Editing a minibinder against a DUF4276 family protein

The starting design is a 71-residue minibinder modelled with two helices lying against its target, a DUF4276 family protein from Eubacteriales. Every structure and every effect on binding described here comes from computation, not from experiment.

Target sequence: MKNKYIQYYVEGETEVKLINVLKTELKVIRAGKVQKMNVVDNMFTDARLMTLRAGTIVVLVFDTDTGNVDTLNKNLEKLRKCSAISEIVTIPQNPNLEGELVYSCAIKSIRELLDSKSNEKFKSDIIRTTNLTSKLMRHDFDIKKFWSHDPPSLYKGIKNMADKIRLIG

Starting binder sequence: NRRARRLREALDSAQILLADYIEALERTQGNTPSARRKRAFLRAAIAVQRPIVRQLRRLLRREERRGGHGQ

The predicted pose of the binder on its target:
Amino acid sequence: MKNKYIQYYVEGETEVKLINVLKTELKVIRAGKVQKMNVVDNMFTDARLMTLRAGTIVVLVFDTDTGNVDTLNKNLEKLRKCSAISEIVTIPQNPNLEGELVYSCAIKSIRELLDSKSNEKFKSDIIRTTNLTSKLMRHDFDIKKFWSHDPPSLYKGIKNMADKIRLIG
Amino acid sequence: NRRARRLREALDSAQILLADYIEALERTQGNTPSARRKRAFLRAAIAVQRPIVRQLRRLLRREERRGGHGQ
Repeated sequence: MKNKYIQYYVEGETEVKLINVLKTELKVIRAGKVQKMNVVDNMFTDARLMTLRAGTIVVLVFDTDTGNVDTLNKNLEKLRKCSAISEIVTIPQNPNLEGELVYSCAIKSIRELLDSKSNEKFKSDIIRTTNLTSKLMRHDFDIKKFWSHDPPSLYKGIKNMADKIRLIG
Repeated sequence: NRRARRLREALDSAQILLADYIEALERTQGNTPSARRKRAFLRAAIAVQRPIVRQLRRLLRREERRGGHGQ
């Protein structure tokens, strides 16, 4: 698979920030466009799908802590019918982005990553920080651990396909 | 300010989508019926999206003025 367009759809601004660091600064995932689209809460529109270039690999990053699988499945069906999409890559976060970060860094709670006042403050801190790369490295961030969980059983039939976008060298 | 942060995030997302519609319209060339239909659909999508971006800008400016005056 060569020089394909990659479109990431991610749940929130914290994923947008992190994925941009992972692809651009750390260079541990494949490069691509990143847009916010919560695929467990919202349906893709035809207009949005018309923006995709032919041969696009679509990467869906979503949390699994709500147990809402119906909208996700409807979105997957719609994407499978889109002729512009060459492959759909699903990346379940178990339970969510913060959980994946705690597991993949040498920390006990998410506030430790940025020395946040609280776990709740972490979300605004990550958006504002200019040194996320150095914080990840300081806390021994491990790309092989990040996004390495199988989804919960409620998400049966949806595979963790993160290996298709990791750049392990 | 949590409300201002949410409005900035919504505005950024709306602007990215608008840019994607415009880029897709620019890429859609030719005079086939399918190309003309796709351009018409994208123009309609742009027409809907521009007011959304403008409204989000207005709401964000209003929210930032409240924070600035409330000092």

Helix 1 supplies most of the interface, running from binder E9, against target E13, to binder R27, beside target T51 and R53. From helix 2, binder K38 and F41 rest on target M50, and F41 also meets target A47. Each variant is made from, and compared with, the best design so far, called the reference.

What does E9N/R27S do to the starting design? Predicted binding is much weaker. These helix 1 edits shorten both the glutamate that lies on target E13 and the arginine that hydrogen-bonds to the backbone of target T51. Serine is probably too short to keep that bond, but the variant has no reliable pose and neither edit can be singled out.

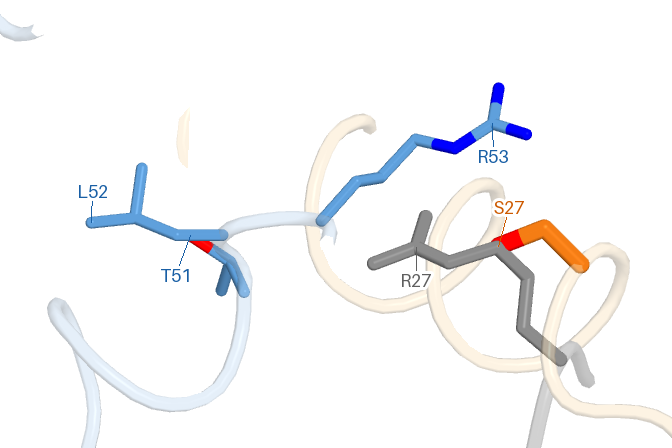
R27S is shown near target T51, L52 and R53, with the old side chain gray, the new one orange and the target's residues blue. Here and below, any dashes link polar atoms that lie close in one sampled model; a bond that most other predictions lack is treated as absent in the text.

How does D20H/R27K fare? It is computed to be strongly unfavorable. Binder D20, in helix 1, forms a salt bridge with target K33 and a hydrogen bond with target Q35. Histidine gives up the negative charge, while lysine at 27 lacks arginine's broad hydrogen-bonding group. Either could matter, and the variant cannot be placed with confidence.

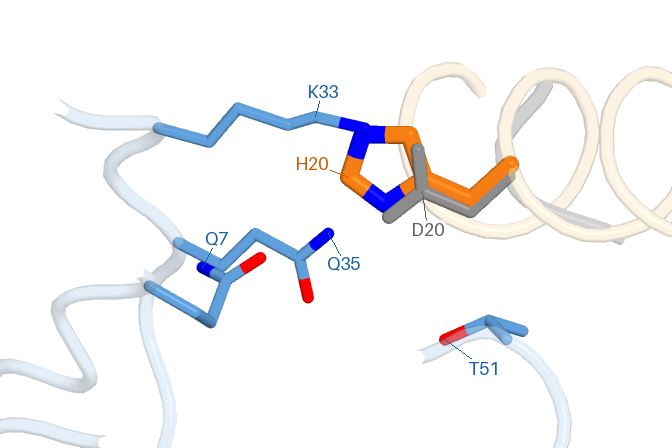
D20H is shown with target Q7, K33, Q35 and T51, the variant overlaid on the earlier pose.

What about L17N? Predicted binding is essentially unchanged, so the starting design remains the reference. Leucine in helix 1 leans on target R48, whereas asparagine hydrogen-bonds to it. Binder D20 gains a salt bridge to that arginine, and binder E23 switches its salt bridge from target K33 to R53. The polar gains seem to offset the lost packing.

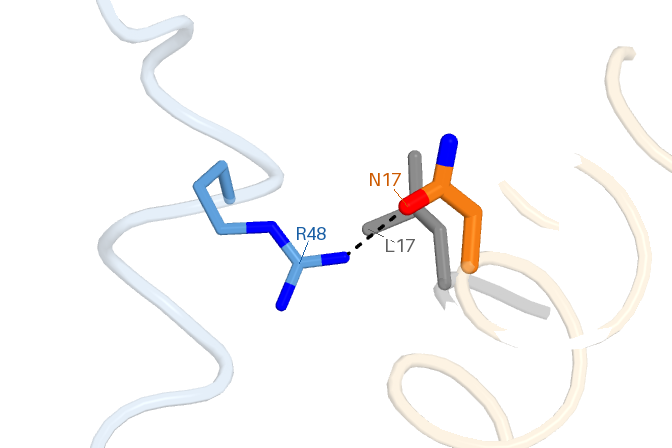
L17N is shown beside target R48.

What happens with E9F? Predicted binding is much stronger, and this variant becomes the reference. Where glutamate lies only against target E13, phenylalanine also reaches target V16 and K36. Binder R5 settles on target I127, although binder E23 loses its salt bridge to target K33. The ring probably helps by covering nonpolar surface and removing a negative charge next to the target's glutamate.

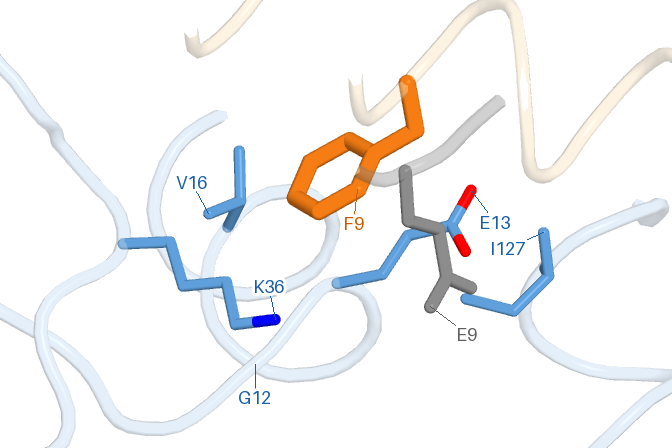
E9F is shown among target G12, E13, V16, K36 and I127.

With F9 in place, what is the effect of L17A/K38R? The pair is computed to be highly unfavorable. Alanine removes most of the side chain that meets target R48, and arginine puts a bulkier charged tip where helix 2 meets target M50. No dependable pose emerges to show which matters more.

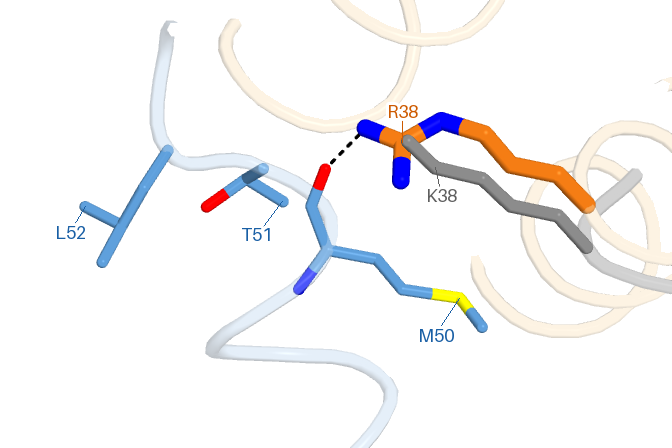
K38R is shown with target M50, T51 and L52.

What does R6H change? It is computed to be about neutral and is not kept. Binder R6, early in helix 1, has no lasting contact with the target, and histidine only grazes target E13, which suggests a peripheral position.

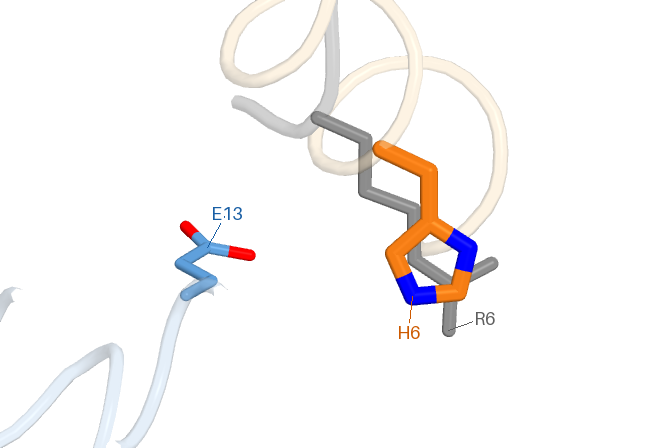
R6H is shown near target E13.

How does the design respond to R2E? Predicted binding is stronger, and the reference now carries R2E/E9F. At the start of helix 1, binder R2 sits close to target R128, positive beside positive. Glutamate turns that likely repulsion into a salt bridge, which plausibly explains the gain.

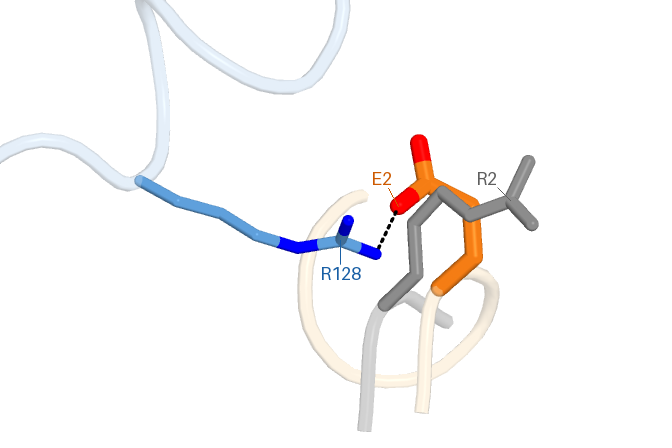
R2E is shown beside target R128.

What follows from A24E? Predicted binding is far weaker. Binder A24, in helix 1, sets its small methyl group against target T51. A longer, charged side chain probably cannot fit there, though the variant's placement is too uncertain to confirm a clash.

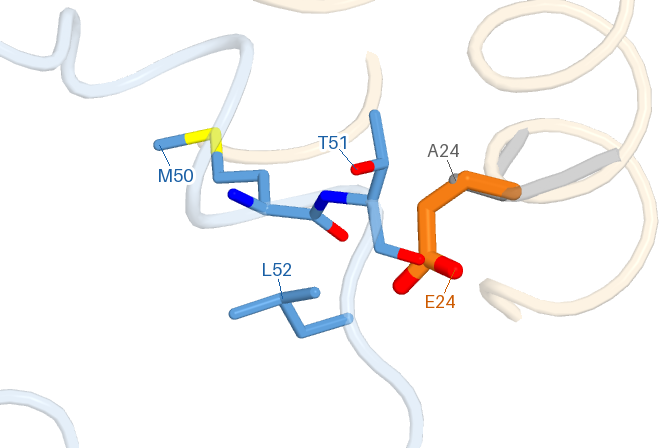
A24E is shown with target M50, T51 and L52, the variant overlaid on the earlier pose.

How does F9A/R27Q compare? It is computed to be strongly unfavorable. Alanine removes the ring that covers target E13, V16 and K36, and glutamine has less reach than the arginine that bonds to the backbone of target T51. Both ends of helix 1 may lose their hold, but the model offers no trustworthy pose.

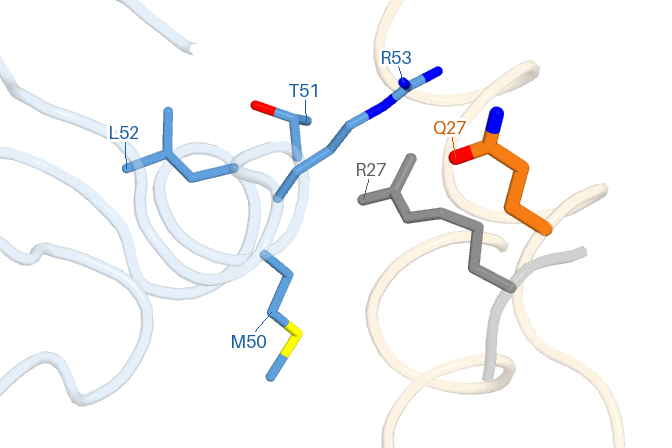
R27Q is shown with target M50, T51, L52 and R53.

What does R6H do now that binder E2 is present? Predicted binding again stays about level, and the reference is unchanged. As before, an arginine with no steady partner gives way to a histidine that merely brushes target E13.

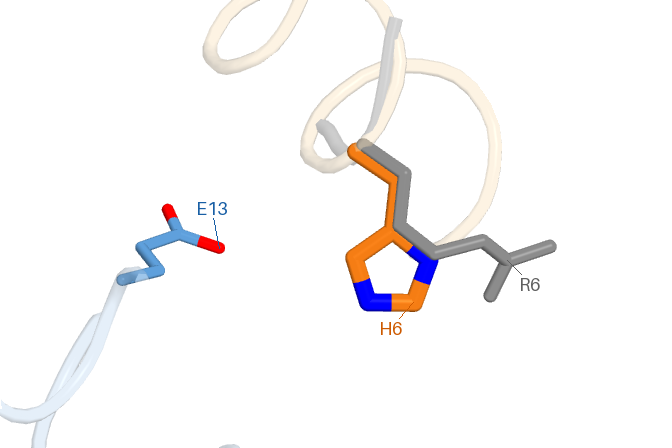
R6H is shown with target E13.

What is the result of L17K/L42M? Predicted binding is much weaker. Binder L17 rests on target R48, and binder L42, in helix 2, lightly touches target A47 and M50. The variant sits differently, with neither new side chain holding a contact. Repulsion between lysine and the target's arginine is a reasonable guess, but methionine may contribute too.

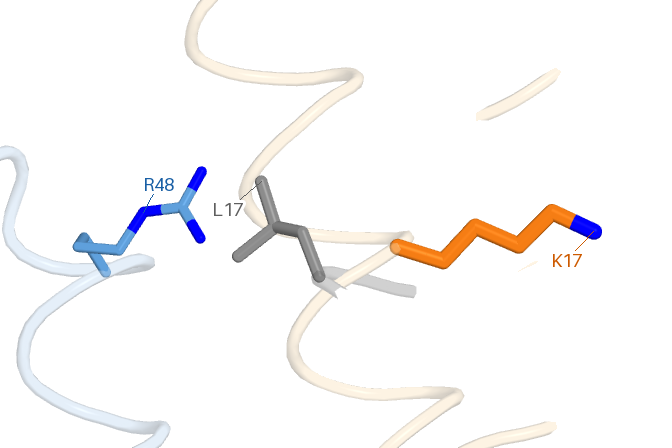
L17K is shown with target R48.

And Y21R? This edit is computed to be highly unfavorable. The tyrosine in helix 1 lies across target A47 and T51, whereas arginine finds no stable partner and the binder shifts to another pose. That small, uncharged patch seems to suit a flat ring better than a flexible, charged chain.

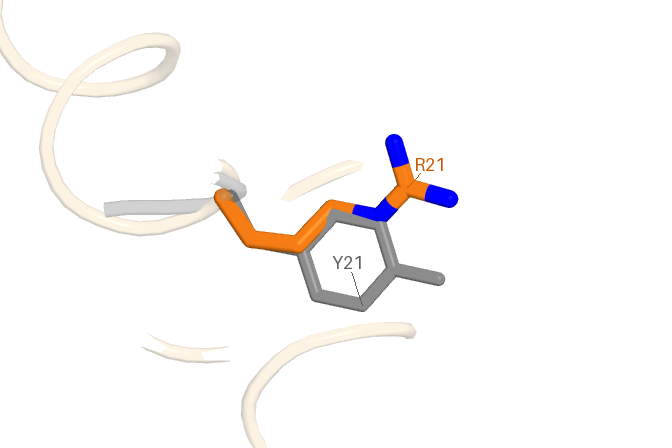
Y21R is shown with the old binder overlaid on the new pose, where no target residue is near enough to draw.

Where does F9R/K38V leave the design? Predicted binding is far weaker. Binder R9 still meets target E13 and hydrogen-bonds to the backbone of target I127, but it leaves target V16 and K36 and approaches the positive target K17. Binder V38 keeps the contact with target M50. Elsewhere, binder R5 moves from target I127 to R128, binder I16 leaves target Q35, and binder E23 regains its salt bridge to target K33. Lost ring packing and charge repulsion are likely causes, although neither edit is tested alone.

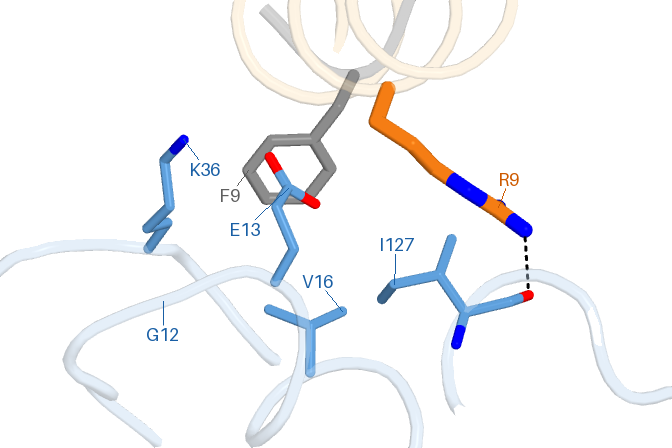
F9R is shown among target G12, E13, V16, K36 and I127.

What comes of L17K/K38R? It is computed to be strongly unfavorable. The binder adopts another pose, in which position 17 no longer holds target R48 and position 38 no longer holds target M50. Each edit has appeared in another much weaker pair, so their separate effects remain unresolved.

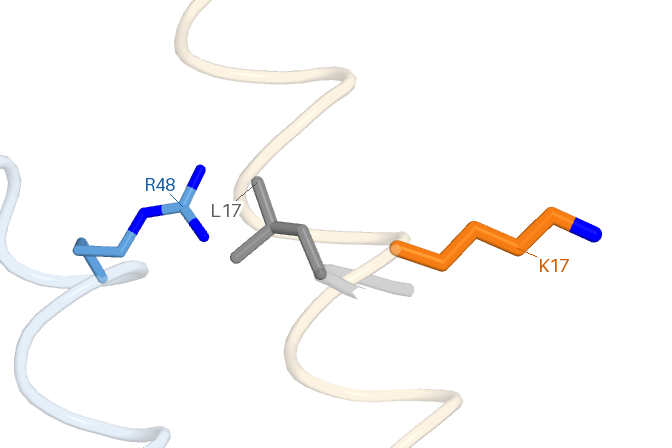
L17K is shown with R48 of the target.

How does D20E/L42A turn out? Predicted binding is much weaker. Glutamate keeps the charge of binder D20, but its extra length may upset the fit with target K33, Q35 and T51. Alanine trims the leucine bordering target A47 and M50, which might also support the binder's own fold. Without a reliable pose, both ideas are tentative.

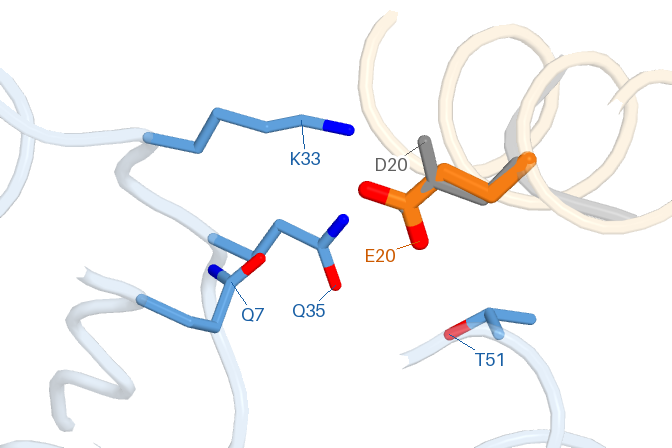
D20E is shown with target Q7, K33, Q35 and T51, the variant overlaid on the earlier pose.

What does R6H/F41V do? It is computed to be favorable and becomes the reference. Binder H6 again only skims target E13. In helix 2, binder F41 meets just target M50 in the preceding reference, while valine meets both A47 and M50, and binder L42 now rests on target M50 too. Since R6H alone is neutral on the same background, the gain points to F41V, whose smaller side chain may let the helix sit closer.

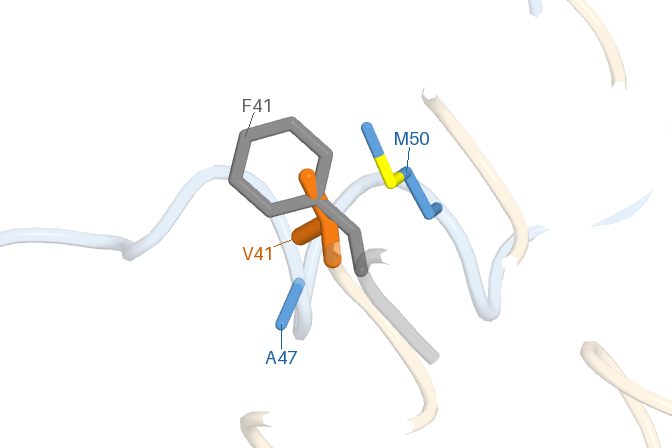
F41V is shown beside target A47 and M50.

The best design overall carries R2E/R6H/E9F/F41V. Its predicted binding is much stronger than that of the starting design, and its interface is modelled with confidence.

Final binder sequence: NERARHLRFALDSAQILLADYIEALERTQGNTPSARRKRAVLRAAIAVQRPIVRQLRRLLRREERRGGHGQ

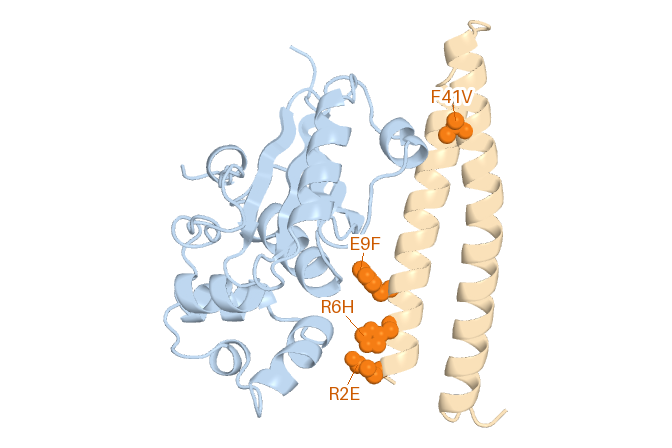
The final complex is shown with the target pale blue, the binder pale orange and the side chains that differ from the start as orange spheres.

What, then, does this target want from a binder? The predictions favor an acidic side chain at binder position 2 facing target R128, an aromatic ring at 9 over target G12, E13, V16 and K36, and a compact hydrophobic side chain at 41 against target A47 and M50. They also favor keeping the ring of binder Y21 and the small binder A24 against target T51. Binder D20, paired with target K33 and Q35, binder R27, bonded to the backbone of target T51, and binder K38 and L42, on target M50, look worth keeping, though that evidence comes only from paired edits. Binder position 17 tolerates leucine or asparagine beside target R48, and position 6 accepts arginine or histidine. The predictions argue against arginine at binder position 21 and glutamate at 24 and, less directly, against alanine or a positive charge at 9 or 17.